User: How does an antibody grip a surface where valine, leucine and isoleucine sit among glutamates, polar side chains and exposed backbone? The target is an AsnC family transcriptional regulator from Hyphomicrobiaceae.

Target sequence: MLNLYLFIELLGAANPTAVLNEIKALDVESCDIRNVVQLADDKLVAHVDCENGAAATRVVVEDITGVEGVVQTNIIAVVEPTKD

Starting Fv: VH: EVQLLESGGGLVQPGGSLRLSCAASGFTLNDYTMSWVRQAPGKGLEWVSSIGGLFDVSYYADSVKGRFTISRDNSKNTLYLQMNSLRAEDTAVYYCARHSEPGLSPQIAIDVWGQGTTVTVSS VL: QAVLTQPASLSASPGASASLTCTLRSGFNVGVYSIYWYQQKPGSPPQYLLRYYSDSHKQQGSGVPSRFSGSKDASANAGILLISGLQSEDEADYYCMIFDRPSYVFGGGTKLTVL

A model of the two together, with the target as the first chain:
């Protein structure tokens, strides 16, 4: 399992709560969107757990990028959780 | 100084194969998303393939899927494009290019380009 | 699938302005894409000029003069590259690009002639 922390930039006119809720509601294969929090009017951080690097790449490149109002998504940290 | 140096272009017959190389210097290639972009004679730019930073996940244009394979060797700081089942329409200058930020973000510029290497597919 | 259309050529006088359009195919909304612009001179690789998403989300390429700027025309569904104060060295081919996940799409390019 890979723990991803994503920095998500929003369109200035976007409703950040609506975008946040849409990201939380994504049904993504081999990843679990654990939490999404708003840092600023146009910035979110997401915590996503993925099975592997291919799933992690897909959620960033294809799934979150496809949400209306999302301008850019970057991985800011990758953490492997303890096995226990 | 960040530099990209392509090699491996040449003349090949239809159905043939060719491997392009791109030696990177001034940065760690594995940290960045890298792309191949081609330009047919007298034509515009066409994205061919990308390989993501961190996890080496690859994406391909529909026109090359199943025939081309992007890869890299991090010990040599070198990007490759294996081209199989070549067609006349693959004739182009092939550019190696780096995305502007490390990591996986797709919504960033392709900002560092090599000089290109020429592939000619002709009977 | 997204398609970007650029006029094949454009001419403008030194010191004038040139407005280069990049029209996105019907069914796609330019308002949700970052538009990237590239300059290419004969015999050289492309060079990144700038990215434009909105006035609050844009980026100038390293060393690119401020006389190059981006915008969008929503009614035409187009990205715009504006080059003001044209100089002879601005004569080049110009390409727009978008990310249409998971692919990058280039326009056909515009040849700018400075007369």
């Amino acid at each position: 399992m890979l723990n991803l922390y994503l920095f998500i930039e929003l369109l200035g006119a976007a409703n950040p709560t609506a975008v946040l809720n849409e990201i939380k509601a994504l049904d993504v294969e081999s990843c679990d969107i654990r939490n999404v929090v708003q840092l600023a009017d146009d910035k979110l951080v997401a915590h996503v757990d993925c099975e592997n690097g291919a799933a992690a790449t897909r959620v960033v490149v294809e799934d979150i990028t496809g949400v209306e109002g999302v301008v850019q998504t970057n991985i800011i940290a990758v953490v492997e959780p303890t096995k226990d | 100084e960040v530099q990209l140096l392509e090699s491996g272009g040449g003349l090949v017959q239809p159905g043939g194969s060719l491997r392009l190389s791109c030696a990177a210097s001034g940065f760690t290639l594995n940290d960045y998303t890298m792309s191949w972009v081609r330009q047919a004679p007298g034509k515009g730019l066409e994205w061919v393939s990308s390989i993501g930073g961190l996890f080496d996940v690859s994406y391909y244009a529909d026109s090359v899927k199943g025939r081309f394979t992007i890869s890299r060797d991090n010990s040599k700081n070198t990007l490759y494009l294996q081209m199989n089942s070549l067609r006349a329409e693959d004739t182009a200058v092939y550019y190696c290019a780096r995305h502007s930020e490390p990591g996986l973000s797709p919504q960033i510029a392709i900002d560092v380009w090599g000089q290109g290497t020429t592939v000619t597919v002709s009977s | 699938q997204a398609v970007l259309t650029q006029p094949a050529s454009l001419s403008a006088s030194p010191g004038a302005s040139a407005s280069l359009t990049c029209t996105l195919r019907s069914g796609f909304n330019v308002g949700v894409y970052s538009i990237y612009w590239y300059q290419q001179k004969p015999g050289s690789p492309p060079q990144y000029l700038l990215r434009y998403y909105s006035d609050s989300h844009k980026q100038q390429g390293s060393g690119v003069p401020s006389r190059f700027s981006g915008s969008k025309d929503a009614s035409a569904n187009a990205g715009i590259l504006l080059i003001s104060g044209l100089q002879s060295e601005d004569e080049a081919d110009y390409y727009c690009m978008i990310f249409d996940r998971p692919s990058y799409v280039f326009g056909g390019g515009t040849k700018l002639t400075v007369l």

Model: It has to cover the nonpolar patches while leaving polar groups a partner or access to water. The starting design spans a target helix bearing Thr57, Val61 and Glu62 and a strand bearing Val71 through Ile75. HC and LC mark the binder's heavy and light chains, each numbered sequentially. Structures and outcomes alike are computed, with no experiment to confirm them.

User: What does HC Gln107Arg/LC Arg101Glu do?

Model: This candidate is predicted to diminish binding, so the starting design remains the baseline, the best so far. There, HC Gln107 hydrogen-bonds to the backbone of target Val71, and LC Arg101 to that of target Glu62. The candidate has no reliable pose. Placing a glutamate beside target Glu62 may cause repulsion, but the two edits cannot be separated.

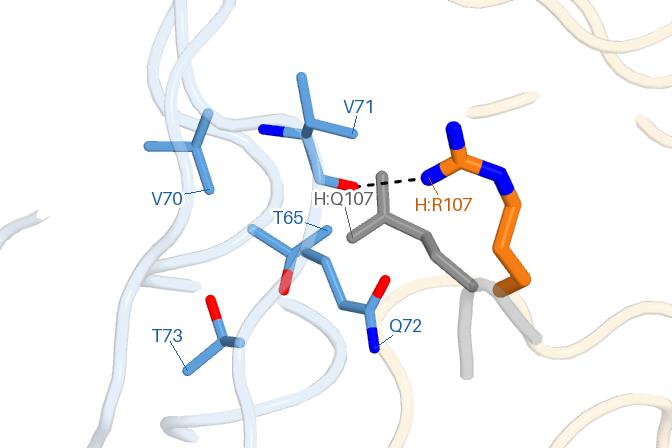
HC Gln107Arg near target Val71, Gln72 and Thr73, with the old side chain gray, the new one orange and target residues blue. Dashes in these pictures mark polar contacts in a single prediction; the text goes by what most predictions agree on, which may be fewer bonds.

User: What about HC Val57Tyr/LC Phe99Val?

Model: Predicted binding diminishes, and the baseline stands. HC Val57 rests on target Ala54 and Thr57, and LC Phe99 covers target Val61 and Thr65. Both edits alter side chains facing the helix, but the candidate's placement is too uncertain to show what replaces those contacts.

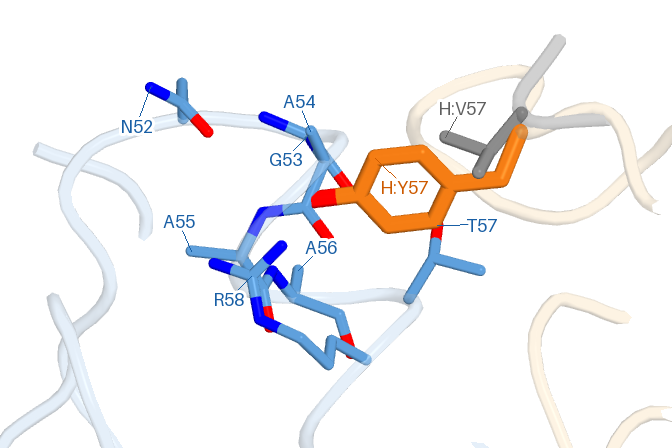
HC Val57Tyr, overlaid on the baseline's pose, near target Ala54, Thr57 and Arg58.

User: And LC Ser34Tyr?

Model: It is predicted to boost binding greatly and becomes the baseline. The serine has no lasting contact, whereas the tyrosine lies against target Val71. Elsewhere, HC Leu104 reaches target Val60, LC Arg51 hydrogen-bonds to target Gln72, and LC Pro102 meets target Glu62. The ring probably fills a gap over the nonpolar valine and helps neighboring loops settle.

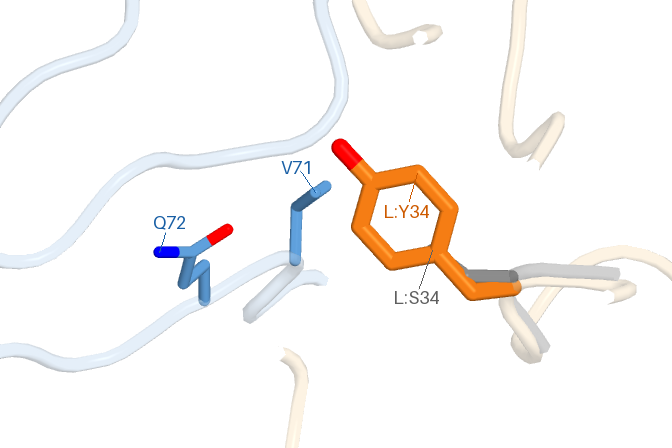
LC Ser34Tyr beside target Val71 and Gln72.

User: How does HC Phe55Tyr/LC His57Ala fare?

Model: The pair is predicted to diminish binding sharply and is dropped. HC Phe55 touches target Leu2, Gly53 and Ala56, but tyrosine keeps only Gly53. LC His57 sits against target Val71, while alanine merely grazes target Leu11. HC Ser105 also loses its hydrogen bond to target Asn74. The cost could come from a hydroxyl in a nonpolar spot, the missing histidine ring, or both.

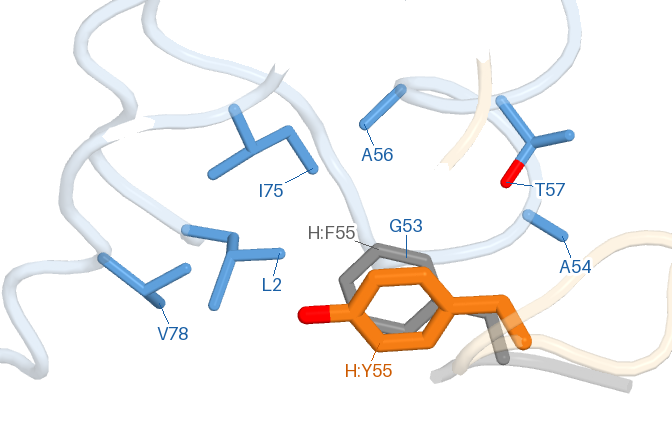
HC Phe55Tyr among target Leu2, Gly53, Ala56 and Val78.

User: What happens with HC Phe55Ser?

Model: Binding is expected to diminish greatly, so phenylalanine stays. The candidate cannot be placed with confidence. A small polar serine presumably cannot replace the ring's cover of target Leu2, Gly53 and Ala56.

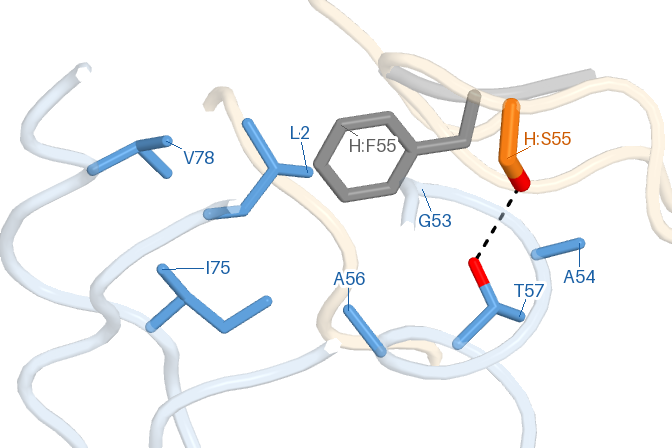
HC Phe55Ser among target Leu2, Gly53, Ala56 and Val78.

User: And HC Gly52Tyr?

Model: A boost in binding is predicted, and the edit joins the baseline. Glycine makes no steady contact, while tyrosine lies across target Thr57 and Val61. HC Tyr59 gives up target Thr57, and HC Leu54 gains target Ile75. The methyl groups on this helix face plausibly suit a broad ring.

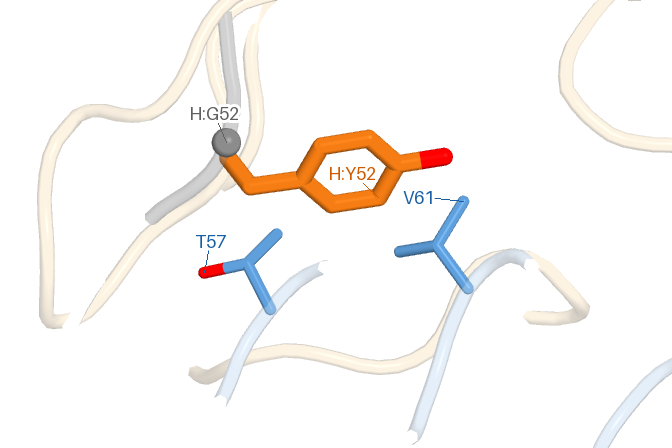
HC Gly52Tyr beside target Thr57 and Val61.

User: What does HC Ser105Gly do?

Model: It is predicted to diminish binding steeply, so serine is kept. Serine hydrogen-bonds to the backbone of target Thr73 and leans on target Asn74, but glycine only brushes them. HC Gln107 shifts its backbone hydrogen bond from target Thr73 to Val71, and LC Arg51 loses its bond to target Gln72. The serine seems to anchor a polar network along the strand.

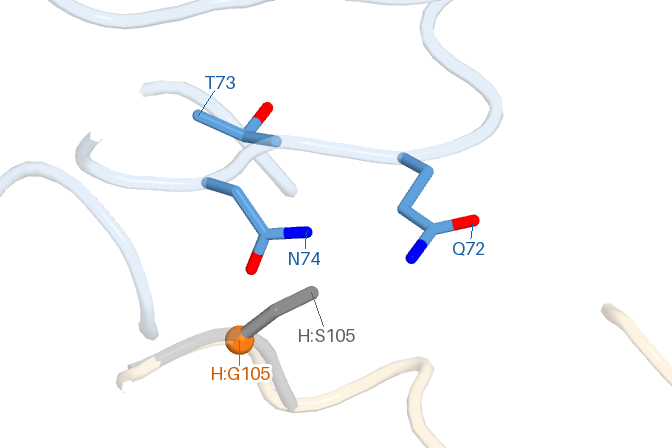
HC Ser105Gly beside target Gln72, Thr73 and Asn74.

User: How about HC Leu54Ile?

Model: Predicted binding is essentially unchanged, and the baseline keeps leucine. Both isomers contact target Ile75, which apparently accepts either branching pattern.

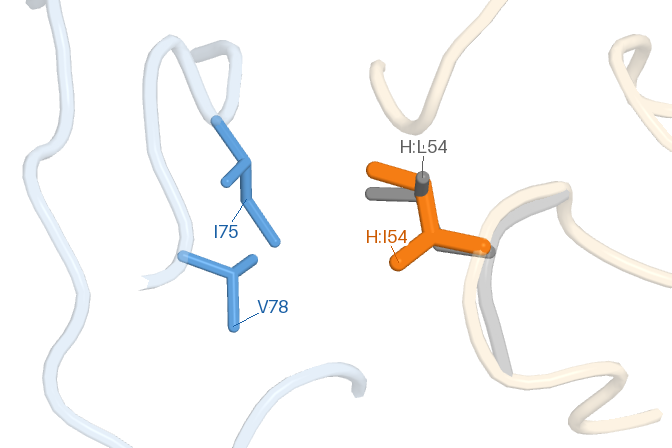
HC Leu54Ile near target Ile75 and Val78.

User: What comes of LC Val32Tyr/Ser54Thr?

Model: Together they are predicted to boost binding, and both enter the baseline. LC Val32 hardly reaches target Glu68, whereas tyrosine rests on both Leu11 and Glu68. LC Thr54 skims target Leu11, where serine has no stable contact. The ring's longer reach is a plausible cause, though neither edit appears alone.

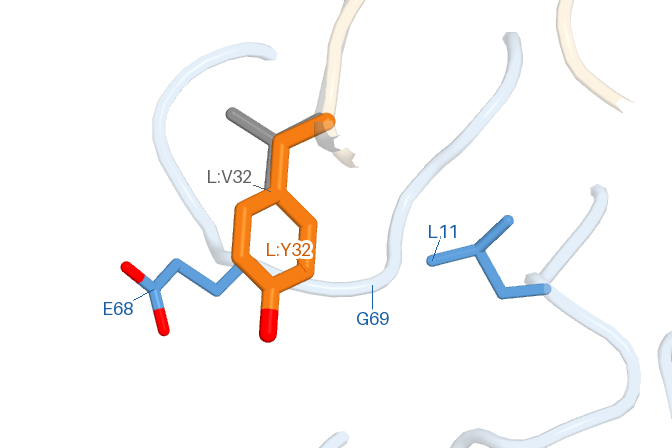
LC Val32Tyr near target Leu11, Glu68 and Gly69.

User: And LC Phe99Met?

Model: Methionine is predicted to diminish binding and is not kept. Phenylalanine covers target Val61 and Thr65, while methionine scarcely meets Val61. HC Pro106 gains contacts, but HC Ser105 loses its bond to the backbone of target Thr73. A flexible chain may support this interface less well than a flat ring.

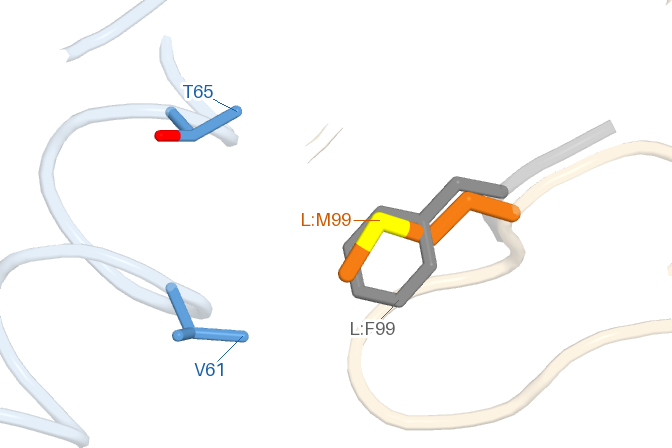
LC Phe99Met beside target Val61 and Thr65.

User: What about HC Leu104Lys?

Model: Modelled binding diminishes, so leucine remains. It bridges target Thr57, Val60 and Ile75. Of these, lysine retains only Ile75, although its backbone hydrogen-bonds to target Asn74. A charged side chain probably fits poorly in this largely nonpolar junction of helix and strand.

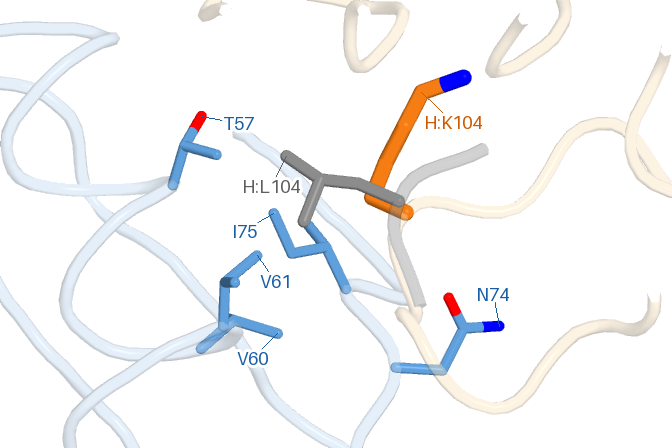
HC Leu104Lys among target Thr57, Val60, Asn74 and Ile75.

User: How does HC Ile108Asn compare?

Model: It leaves predicted binding about level, and the baseline holds. Isoleucine only grazes target Gln72 and Asn74, and asparagine just Gln72. HC Ser105 trades contact with target Asn74 for a hydrogen bond to Gln72. The edited position looks peripheral.

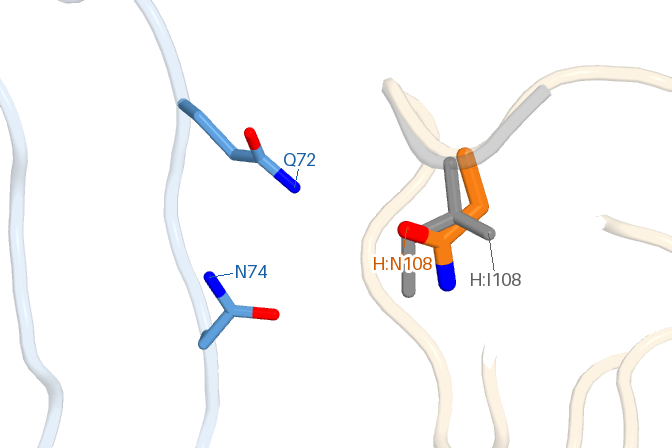
HC Ile108Asn near target Gln72 and Asn74.

User: And LC Tyr32Ser/Tyr34Lys?

Model: This candidate is predicted to diminish binding, so both tyrosines stay. Serine abandons target Leu11 and Glu68. Lysine still touches target Val71 and adds hydrogen bonds to its backbone and to target Gln72, but HC Gln107 stops resting on those residues. The added bonds apparently fail to repay the lost packing, though each edit's share is unknown.

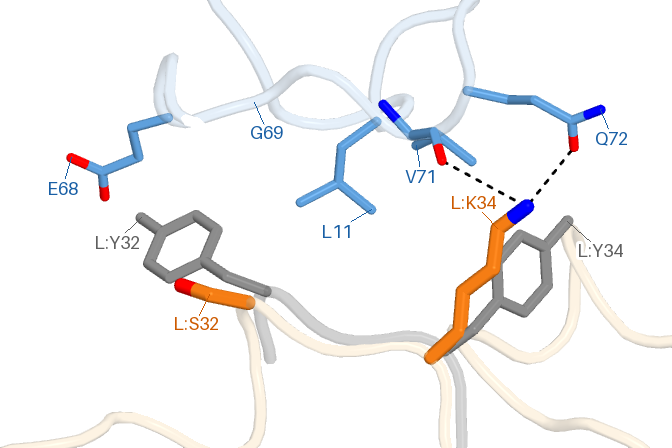
LC Tyr32Ser/Tyr34Lys near target Leu11, Glu68, Val71 and Gln72.

User: What does HC Val57Tyr do alone?

Model: Little change in binding is predicted, and valine is retained. Tyrosine keeps the contacts with target Ala54 and Thr57 and adds Arg58, while LC Pro102 leaves target Glu62. This points toward LC Phe99Val as the liability in the earlier pair, although the baseline differs.

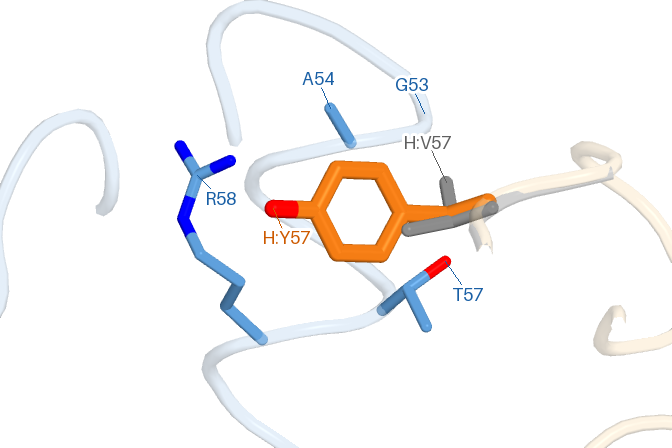
HC Val57Tyr beside target Ala54, Thr57 and Arg58.

User: How about HC Tyr52Arg/LC Phe99Trp?

Model: Binding is predicted to diminish markedly, and neither edit is kept. Arginine still meets target Thr57 and Val61, and tryptophan still meets target Val61 and Thr65, so these contacts do not explain the drop. Elsewhere, HC Leu54 loses target Ile75, and HC Phe55 loses target Ala56 and Val78. Added charge or bulk may displace that loop.

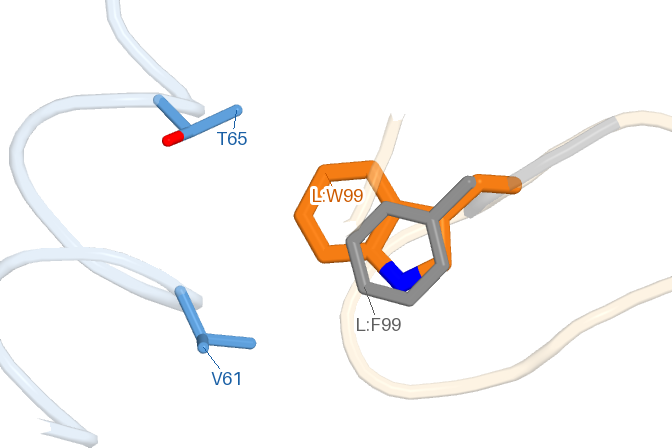
LC Phe99Trp beside target Val61 and Thr65.

User: Which design ranks highest overall, and what does this target want?

Model: The design carrying HC Gly52Tyr and LC Val32Tyr/Ser34Tyr/Ser54Thr ranks highest, with predicted binding far above the start.

Its sequence: VH: EVQLLESGGGLVQPGGSLRLSCAASGFTLNDYTMSWVRQAPGKGLEWVSSIYGLFDVSYYADSVKGRFTISRDNSKNTLYLQMNSLRAEDTAVYYCARHSEPGLSPQIAIDVWGQGTTVTVSS VL: QAVLTQPASLSASPGASASLTCTLRSGFNVGYYYIYWYQQKPGSPPQYLLRYYTDSHKQQGSGVPSRFSGSKDASANAGILLISGLQSEDEADYYCMIFDRPSYVFGGGTKLTVL

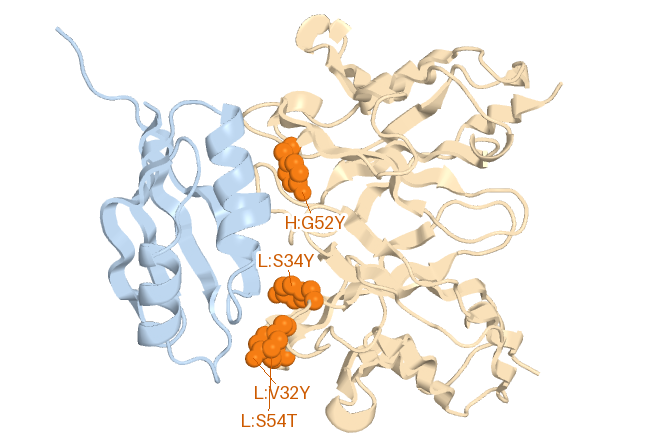
The whole complex, with the target pale blue, the binder pale orange and side chains that differ from the start as orange spheres.

The predictions favor rings over the target's nonpolar patches: HC Phe55 at Leu2, Gly53, Ala56 and Val78, HC Tyr52 and LC Phe99 around Val61, and LC Tyr34 on Val71. LC Tyr32 probably helps at target Leu11 and Glu68, though its evidence comes from paired edits. They also favor aliphatic HC Leu104 between helix and strand, and small, polar HC Ser105 bonding to the strand. HC Gln107 and LC Arg101 both bond to target backbone, and replacing them together is disfavored.

HC positions 54, 57 and 108 tolerate the alternatives tried. The predictions argue against serine at HC 55, lysine at HC 104, glycine at HC 105 and replacing LC Phe99, and they suggest caution in trading close packing for extra hydrogen bonds.